Mutating a minibinder against the transcriptional regulator MraZ

Target, MraZ from Mycoplasmopsis pulmonis: MALYGNFERSLDPKNRLSLPAKFKTELGSNFYLSVLLDGVVEIRNSEEFENEAHKFKTMNVLDKNARDFARLFFQRTVEVEADKQGRFVLPKHILEKASIQKDVVLVGMGDKVELWSKAKYDSFQDSIDDEKIENIAFKLKESGVEF

Starting binder: SDAETFLKRRLLADLVSRLVFIVYFKLKRKGEEIDDEAIDFLVKKAVKLYRKILPDSPLSDEEIEEEMRKFIKKRVEKIKKASS

Computed backbone of the complex, before any changes:
Amino acid sequence: MALYGNFERSLDPKNRLSLPAKFKTELGSNFYLSVLLDGVVEIRNSEEFENEAHKFKTMNVLDKNARDFARLFFQRTVEVEADKQGRFVLPKHILEKASIQKDVVLVGMGDKVELWSKAKYDSFQDSIDDEKIENIAFKLKESGVEF
Amino acid sequence: SDAETFLKRRLLADLVSRLVFIVYFKLKRKGEEIDDEAIDFLVKKAVKLYRKILPDSPLSDEEIEEEMRKFIKKRVEKIKKASS
């Protein structure tokens, strides 16, 4: 079963987040947080993390850029443990890289969960050009589908 | 470099997948599935992202569109299987 769905959460005073129950089941109690180029945190269980890490290991190690990107990936990755309530602590360096202060959105992407600051998530949705979405909605309404 | 291109292609794939999820969930809230017009919308957005992220790609516009359409359809089918 793939991870899916959007869930809004807020950090508590100890910088912890609650996982939705469905994501807790799929991620388990120990999972990996990574933050790379776009400031979105990627959350993977151990199996999916190893699959992703393997892609970096198959890059040409003689290429300095490949070594630099692999180093960046591993430097920006941390393993975390969720408690029995499904809460985990976001390390400060992850919060800083992702520009997360309090409000977040968790997005299931199949093989990972993405963690966004809510501001960044809302800005990304706004950048999709709602006129095009409204045109799709209008055409669906013409076919008898109500919005 | 090859490594830089690899990471840019990964970023592109992530961004397009996010678009697919956004459109899918908006339609699902109305009890609907993605149709061909929604696919066409997603493809147009993905082609724009492709050119912004990989401006030096040697692919033609038609090749980029075909690649993005195949990728988007595969993502839609994966989401449908996970949600059924």

All structures and binding effects described here were computed rather than measured, and they could be mistaken.

1. The mutation F21N improved predicted binding relative to the starting binder. In the binder's first helix, F21 had packed against target V107, G108 and M109. The smaller asparagine gave up that packing and formed a hydrogen bond to the backbone of G108, which suggested that this accessible backbone suited a polar partner better than a ring. The mutant became the parent, the best design so far and the basis for further mutations.

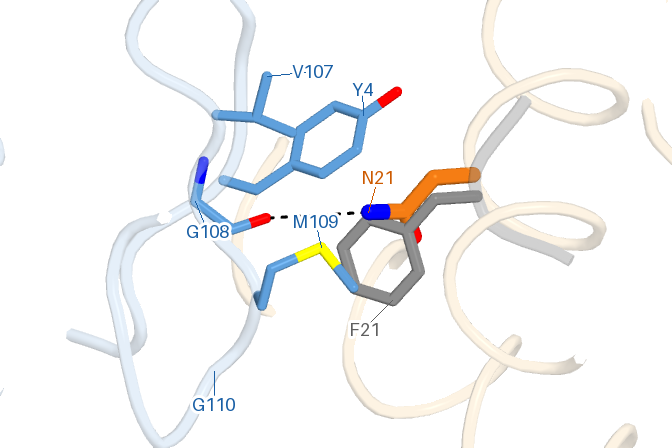
F21N near target V107, G108 and M109, with the old side chain in gray, the new one in orange and target residues in blue. These views use one predicted model apiece and draw its polar contacts as dashes; the text follows the consensus of the predictions, so the two can differ.

2. Checked in silico, F6D/R10Y/A82I looked like a downgrade. In the parent's first helix, F6 had rested on target K55, F56 and M59, and R10 had formed salt bridges with target E42 and E52. In the third helix, A82 had touched target Y4. The mutant could not be placed reliably on the target, so its contacts were unknown. Losing both an aromatic ring and a positive charge was a plausible cause, and the parent was kept.

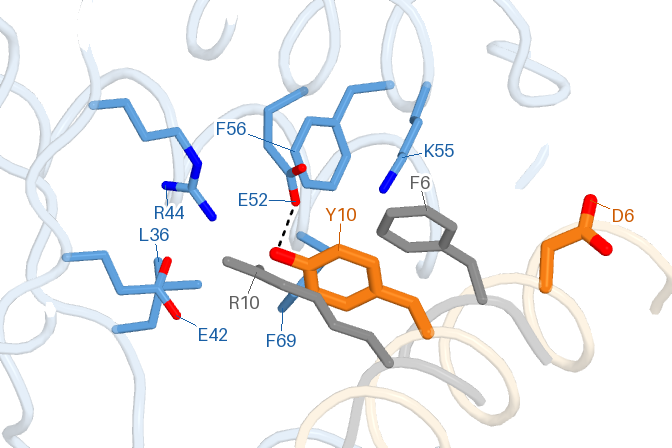
R10Y and F6D beside target E42, E52, K55 and F56.

3. There was reason to expect that L7Y made binding neither stronger nor weaker. The first-helix leucine had packed on target F69, and tyrosine kept that contact while also reaching target L37. The site evidently had room for a ring, but the added contact brought no clear benefit, and the mutation was not retained.

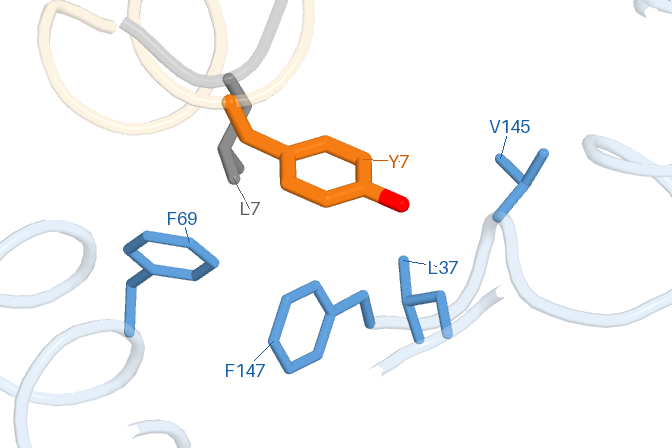
L7Y with target L37 and F69.

4. The mutant R10K/Y24R/L49S was predicted to bind about as well as the parent. Lysine at binder position 10 kept the salt bridge to target E42 but lost the one to E52, and it lay near the like charges of target R44 and K112. Positions 24 and 49, in the first and second helices, had no steady target contact before or after. Keeping the positive charge may have been enough at position 10. The parent stayed unchanged.

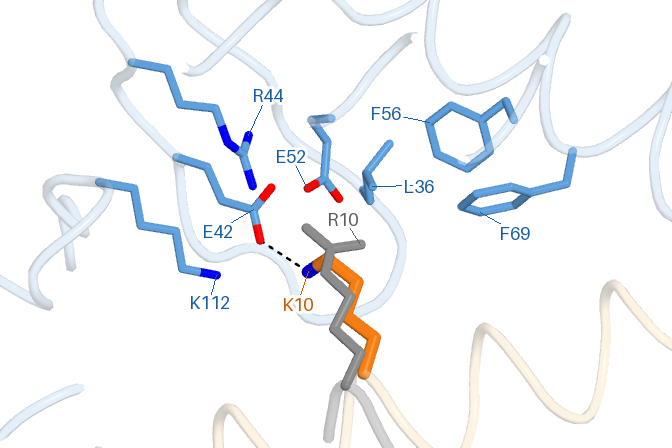
R10K among target E42, R44, E52 and K112.

5. For L19M/R29K/K52I, the model expected binding to rise sharply. In the first helix, L19 had only grazed target I128, whereas the longer methionine packed on both F124 and I128. In the second helix, K52 had made no lasting contact, but isoleucine settled against target E134 and A137. Position 29 had no steady partner with either residue.

Elsewhere, binder L11 gained packing on target F147, binder L15 on target F124, and binder K45 formed a hydrogen bond to the backbone of target I128. Broader nonpolar contact with the target's C-terminal region probably explained the gain, although no single mutation could be credited. All three were carried forward.

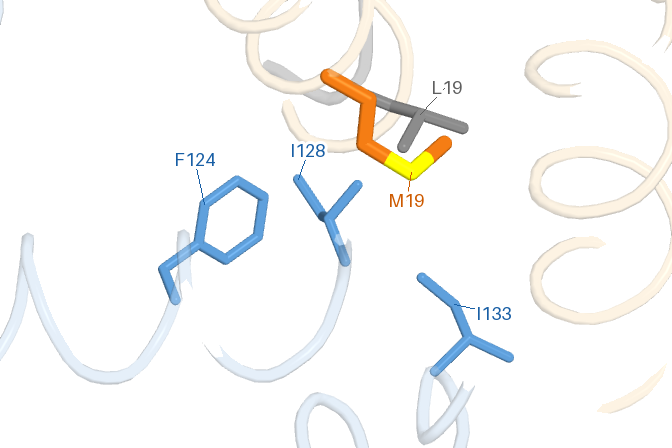
L19M beside target F124, I128 and I133.

6. The A3P/F6M/R10Q form of the binder was predicted to grip the target far less tightly. Near the start of the first helix, proline touched target D63 and A66 where alanine had touched N65 and A66. Methionine failed to keep the packing of F6 on target K55 and M59. Glutamine, being uncharged, could not replace the salt bridges of R10 and only brushed target E52. Binder L11 also lost target F147. These losses together may have loosened this end of the helix, and the mutant was discarded.

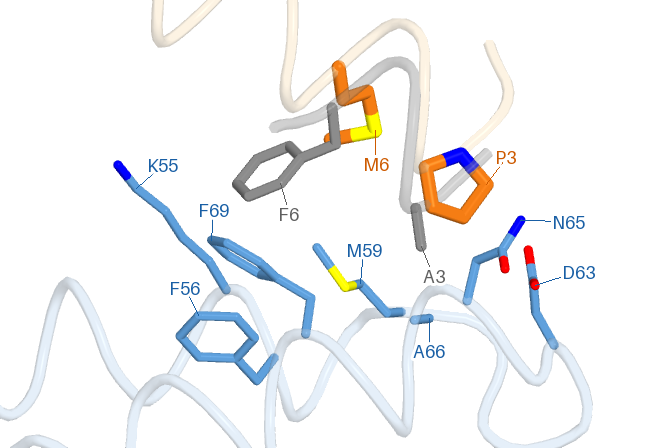
A3P and F6M near target K55, M59, D63 and A66.

7. The mutations E4D/R10E/L49M greatly weakened predicted binding relative to the parent. Reversing the charge at binder position 10 replaced the salt bridges to target E42 and E52 with one to target K55, and put a carboxylate close to the acidic E52. Binder L49, which by now packed on target I133, lost that contact as methionine, while D4 merely skimmed target D63. Binder L15 and M19 also came away from target F124, and binder K45 lost its backbone hydrogen bond. Charge repulsion and lost packing could both have contributed, and none of the mutations was kept.

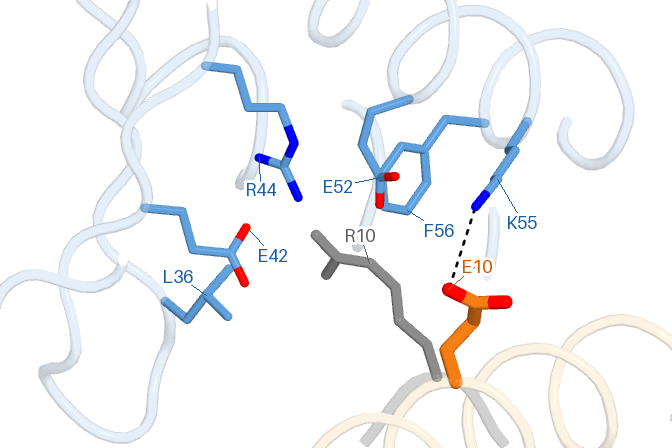
R10E among target E42, R44, E52 and K55.

8. On computational testing, R75Y made little difference. In the third helix, R75 had packed on target M109 and donated a hydrogen bond to its backbone, whereas tyrosine made only glancing contact with G108 and M109. The hydrogen bond therefore seemed dispensable, perhaps because water could take its place. Arginine remained in the parent.

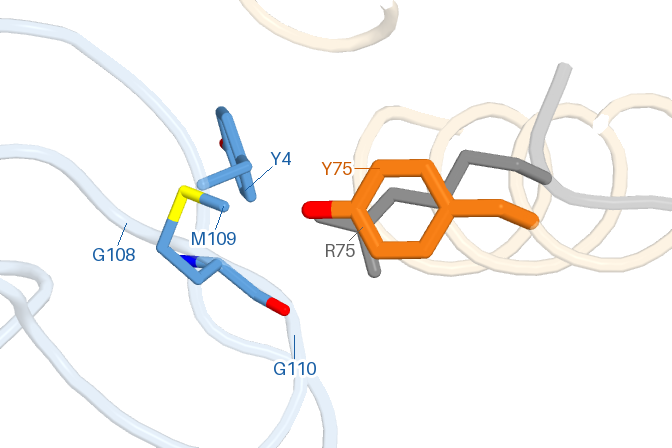
R75Y next to target G108 and M109.

9. There was reason to expect that K8R/L11N/L49N made binding weaker. In the parent, K8 had packed on target F147, L11 on target L140 and F147, and L49 on target I133. None of the replacements held a steady contact, and nearby packing shifted, with binder M19 losing target F124 and binder F41 moving from target I128 to K132. Asparagine is short and polar, so it was probably a poor substitute for leucine against these hydrophobic residues. The parent was retained.

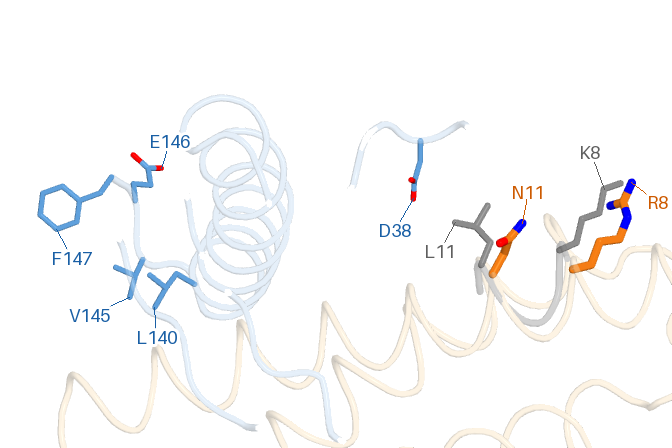
L11N and K8R near target L140, V145 and F147.

10. The mutant S1L/L15Y/R18Y was predicted to be a much worse binder. In the parent's first helix, L15 had packed on target F124 and I136, while R18 had formed salt bridges with target D38 and E114 and lain against W116 and F124. The terminal S1 had only lightly touched target D63 and N65. No dependable binding arrangement emerged for the mutant. Two bulky tyrosines may have crowded the interface while removing a useful charge, but there were no new contacts to confirm this. The mutant was dropped.

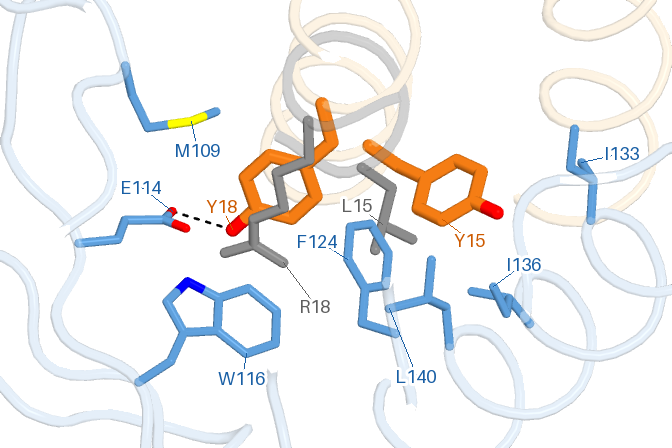
R18Y and L15Y with target E114, W116, F124 and I136.

11. For L7F/K45L/K78N, the model expected binding to rise. Phenylalanine extended the packing at binder position 7 from target F69 alone to F56, M59 and F69. In the second helix, K45L gave up a salt bridge to target E131 and the backbone hydrogen bond to I128, but leucine packed on I128, E131 and I133. Position 78, in the third helix, stayed in marginal contact with target Y4.

Fuller hydrophobic packing probably outweighed the lost polar bonds. Since tyrosine at position 7 had been neutral and had reached different residues, a ring alone did not guarantee a gain. This triple mutant became the parent.

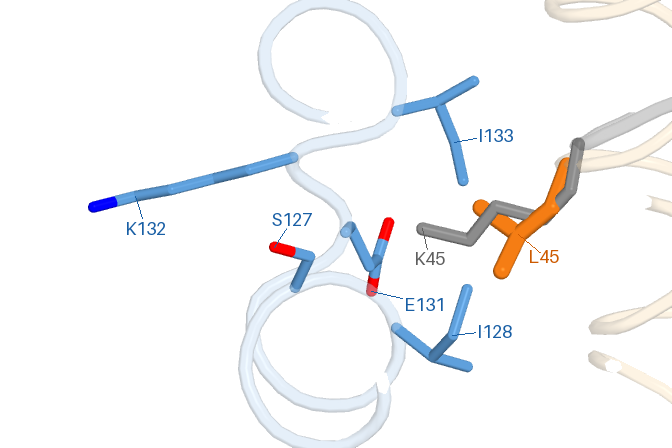
K45L beside target I128, E131 and I133.

12. The I79L form of the binder was predicted to grip the target about as tightly as the parent. Both side chains packed on target Y4 from the third helix, suggesting that this contact was insensitive to where the side chain branched. Isoleucine was kept.

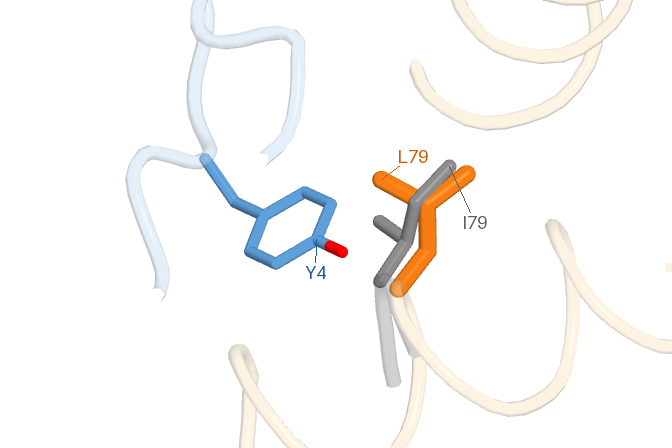
I79L against target Y4.

13. The mutation L45V greatly weakened predicted binding relative to the parent. Leucine had spanned target I128, E131 and I133, but valine reached only I133, and binder M19 lost its packing on target F124. This single substitution suggested that position 45 needed reach, which both lysine and leucine had supplied. Valine's lower preference for helices may have added to the cost. Leucine stayed.

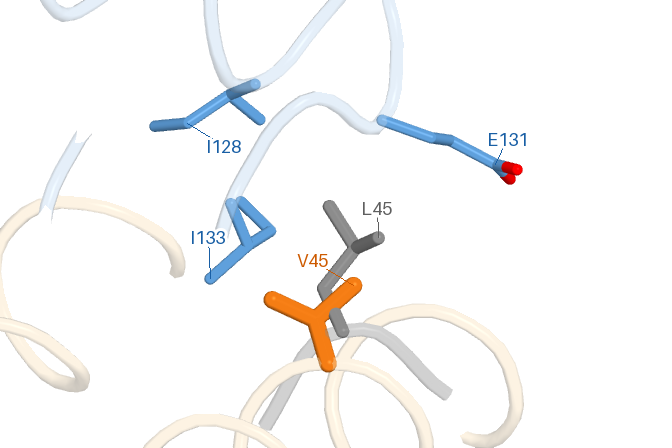
L45V with target I128, E131 and I133.

14. Checked in silico, R18L looked like a severe downgrade. Leucine preserved the packing on target W116 and F124 and added M109, but it could not form the arginine's salt bridges to target D38 and E114. Farther along the binder, S1 and A3 lost target D63, and L11 lost target F147. With only one residue changed, the result pointed to the paired charges as something that nonpolar packing could not replace. R18 was retained.

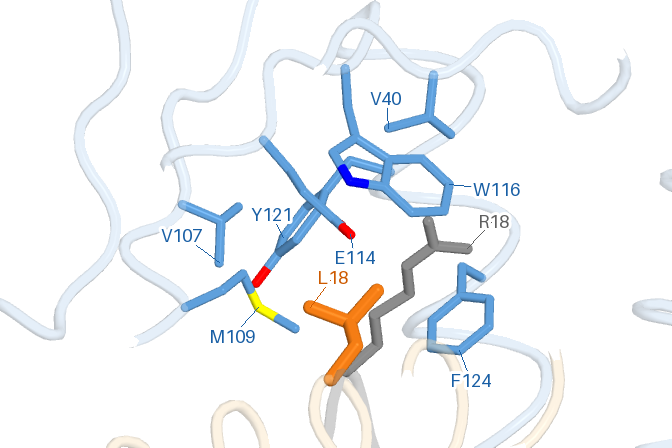
R18L among target M109, E114, W116 and F124.

15. There was reason to expect that K8L/S17I/R18Q made binding weaker. In the first helix, L8 packed on target F147 as lysine had, and I17 firmed up serine's faint contact with target M109. Glutamine at position 18 packed on target V107, M109, W116 and F124 and formed a hydrogen bond to E114, but both salt bridges were gone. Binder F7 also lost target F56. That hydrogen bond may explain why the decline was milder than with R18L, although the accompanying mutations clouded the comparison. The parent stood.

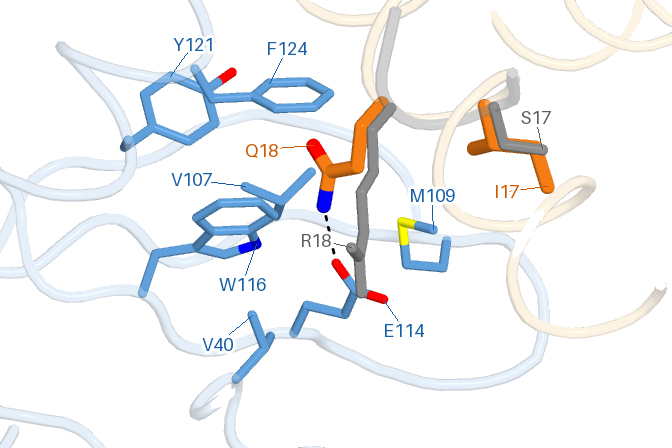
R18Q and S17I near target V107, M109, E114 and W116.

16. The mutant D14T/I22A/K44R was predicted to be a better binder. In the first helix, D14 had formed a salt bridge with target K112 but had also sat close to the acidic E42. Threonine had neither interaction and lightly touched target M109, K112 and E114. I22A reduced the packing on target Y121, F124 and Q125 to slight contact, and K44R, in the second helix, preserved a salt bridge to target E131.

Binder R18 gained packing on target V40 and binder N21 on target M109, while binder L15 and M19 lost target F124. Relief of repulsion or crowding was possible, but the contacts did not clearly explain the gain. The mutant became the parent.

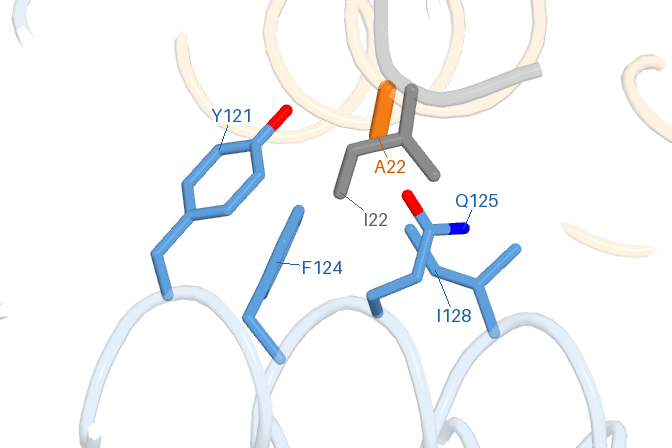
I22A beside target Y121, F124, Q125 and I128.

17. For S1D/K8Y/F41L, the model expected binding to fall steeply. Aspartate at the binder's N terminus lost serine's hydrogen bond to target D63, itself an acid. Tyrosine at position 8 packed on target K141 instead of F147. In the second helix, leucine did not maintain the packing of F41 on target I128 and E131. Binder F7 also lost target F56, M59 and A66, and a regained salt bridge from binder R10 to target E42 apparently could not compensate. The mutations were not kept.

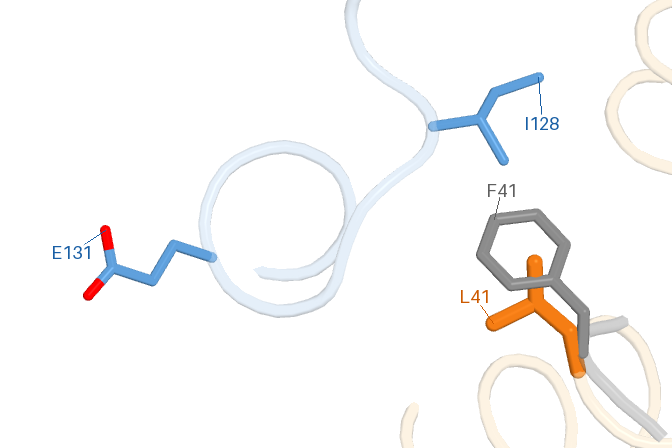
F41L near target I128 and E131.

The best design overall was mutant 16, which carried L7F/D14T/L19M/F21N/I22A/R29K/K44R/K45L/K52I/K78N. It had a confidently modelled interface and was predicted to bind far better than the starting binder.

Final binder: SDAETFFKRRLLATLVSRMVNAVYFKLKKKGEEIDDEAIDFLVRLAVKLYRIILPDSPLSDEEIEEEMRKFIKKRVENIKKASS

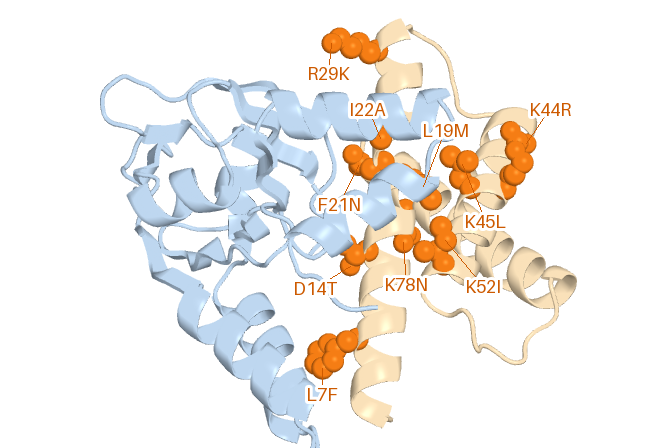
The whole final complex, with the target in pale blue, the binder in pale orange and side chains that differ from the start as orange spheres.

The predictions favored a binder whose first helix combined positive charges with hydrophobic packing. The clearest preference was for arginine at position 18, pairing with target D38 and E114 while lying against W116 and F124. Position 10, near target E42 and E52, appeared to want arginine or lysine, although it was only changed alongside other residues. The favored design also placed F6 and F7 on the target patch of F56, M59 and F69, nonpolar L11 and L15 against target F147 and L140, and a small polar asparagine at position 21 near target G108 and M109.

On the target's C-terminal side, the predictions favored side chains long enough to fill the space around I128 and I133. Leucine at binder position 45 was the best-supported case, joined by M19, F41 and L49, with I52 reaching target A137 and F147. Third-helix positions 75 and 79 tolerated the substitutions tried. The changes to avoid were removing the charge at position 18 and shortening position 45. On the weaker evidence of combined mutants, the predictions also disfavored neutral or acidic residues at position 10, loss of the rings at positions 6 and 41, and polar residues in place of leucines that packed on the target.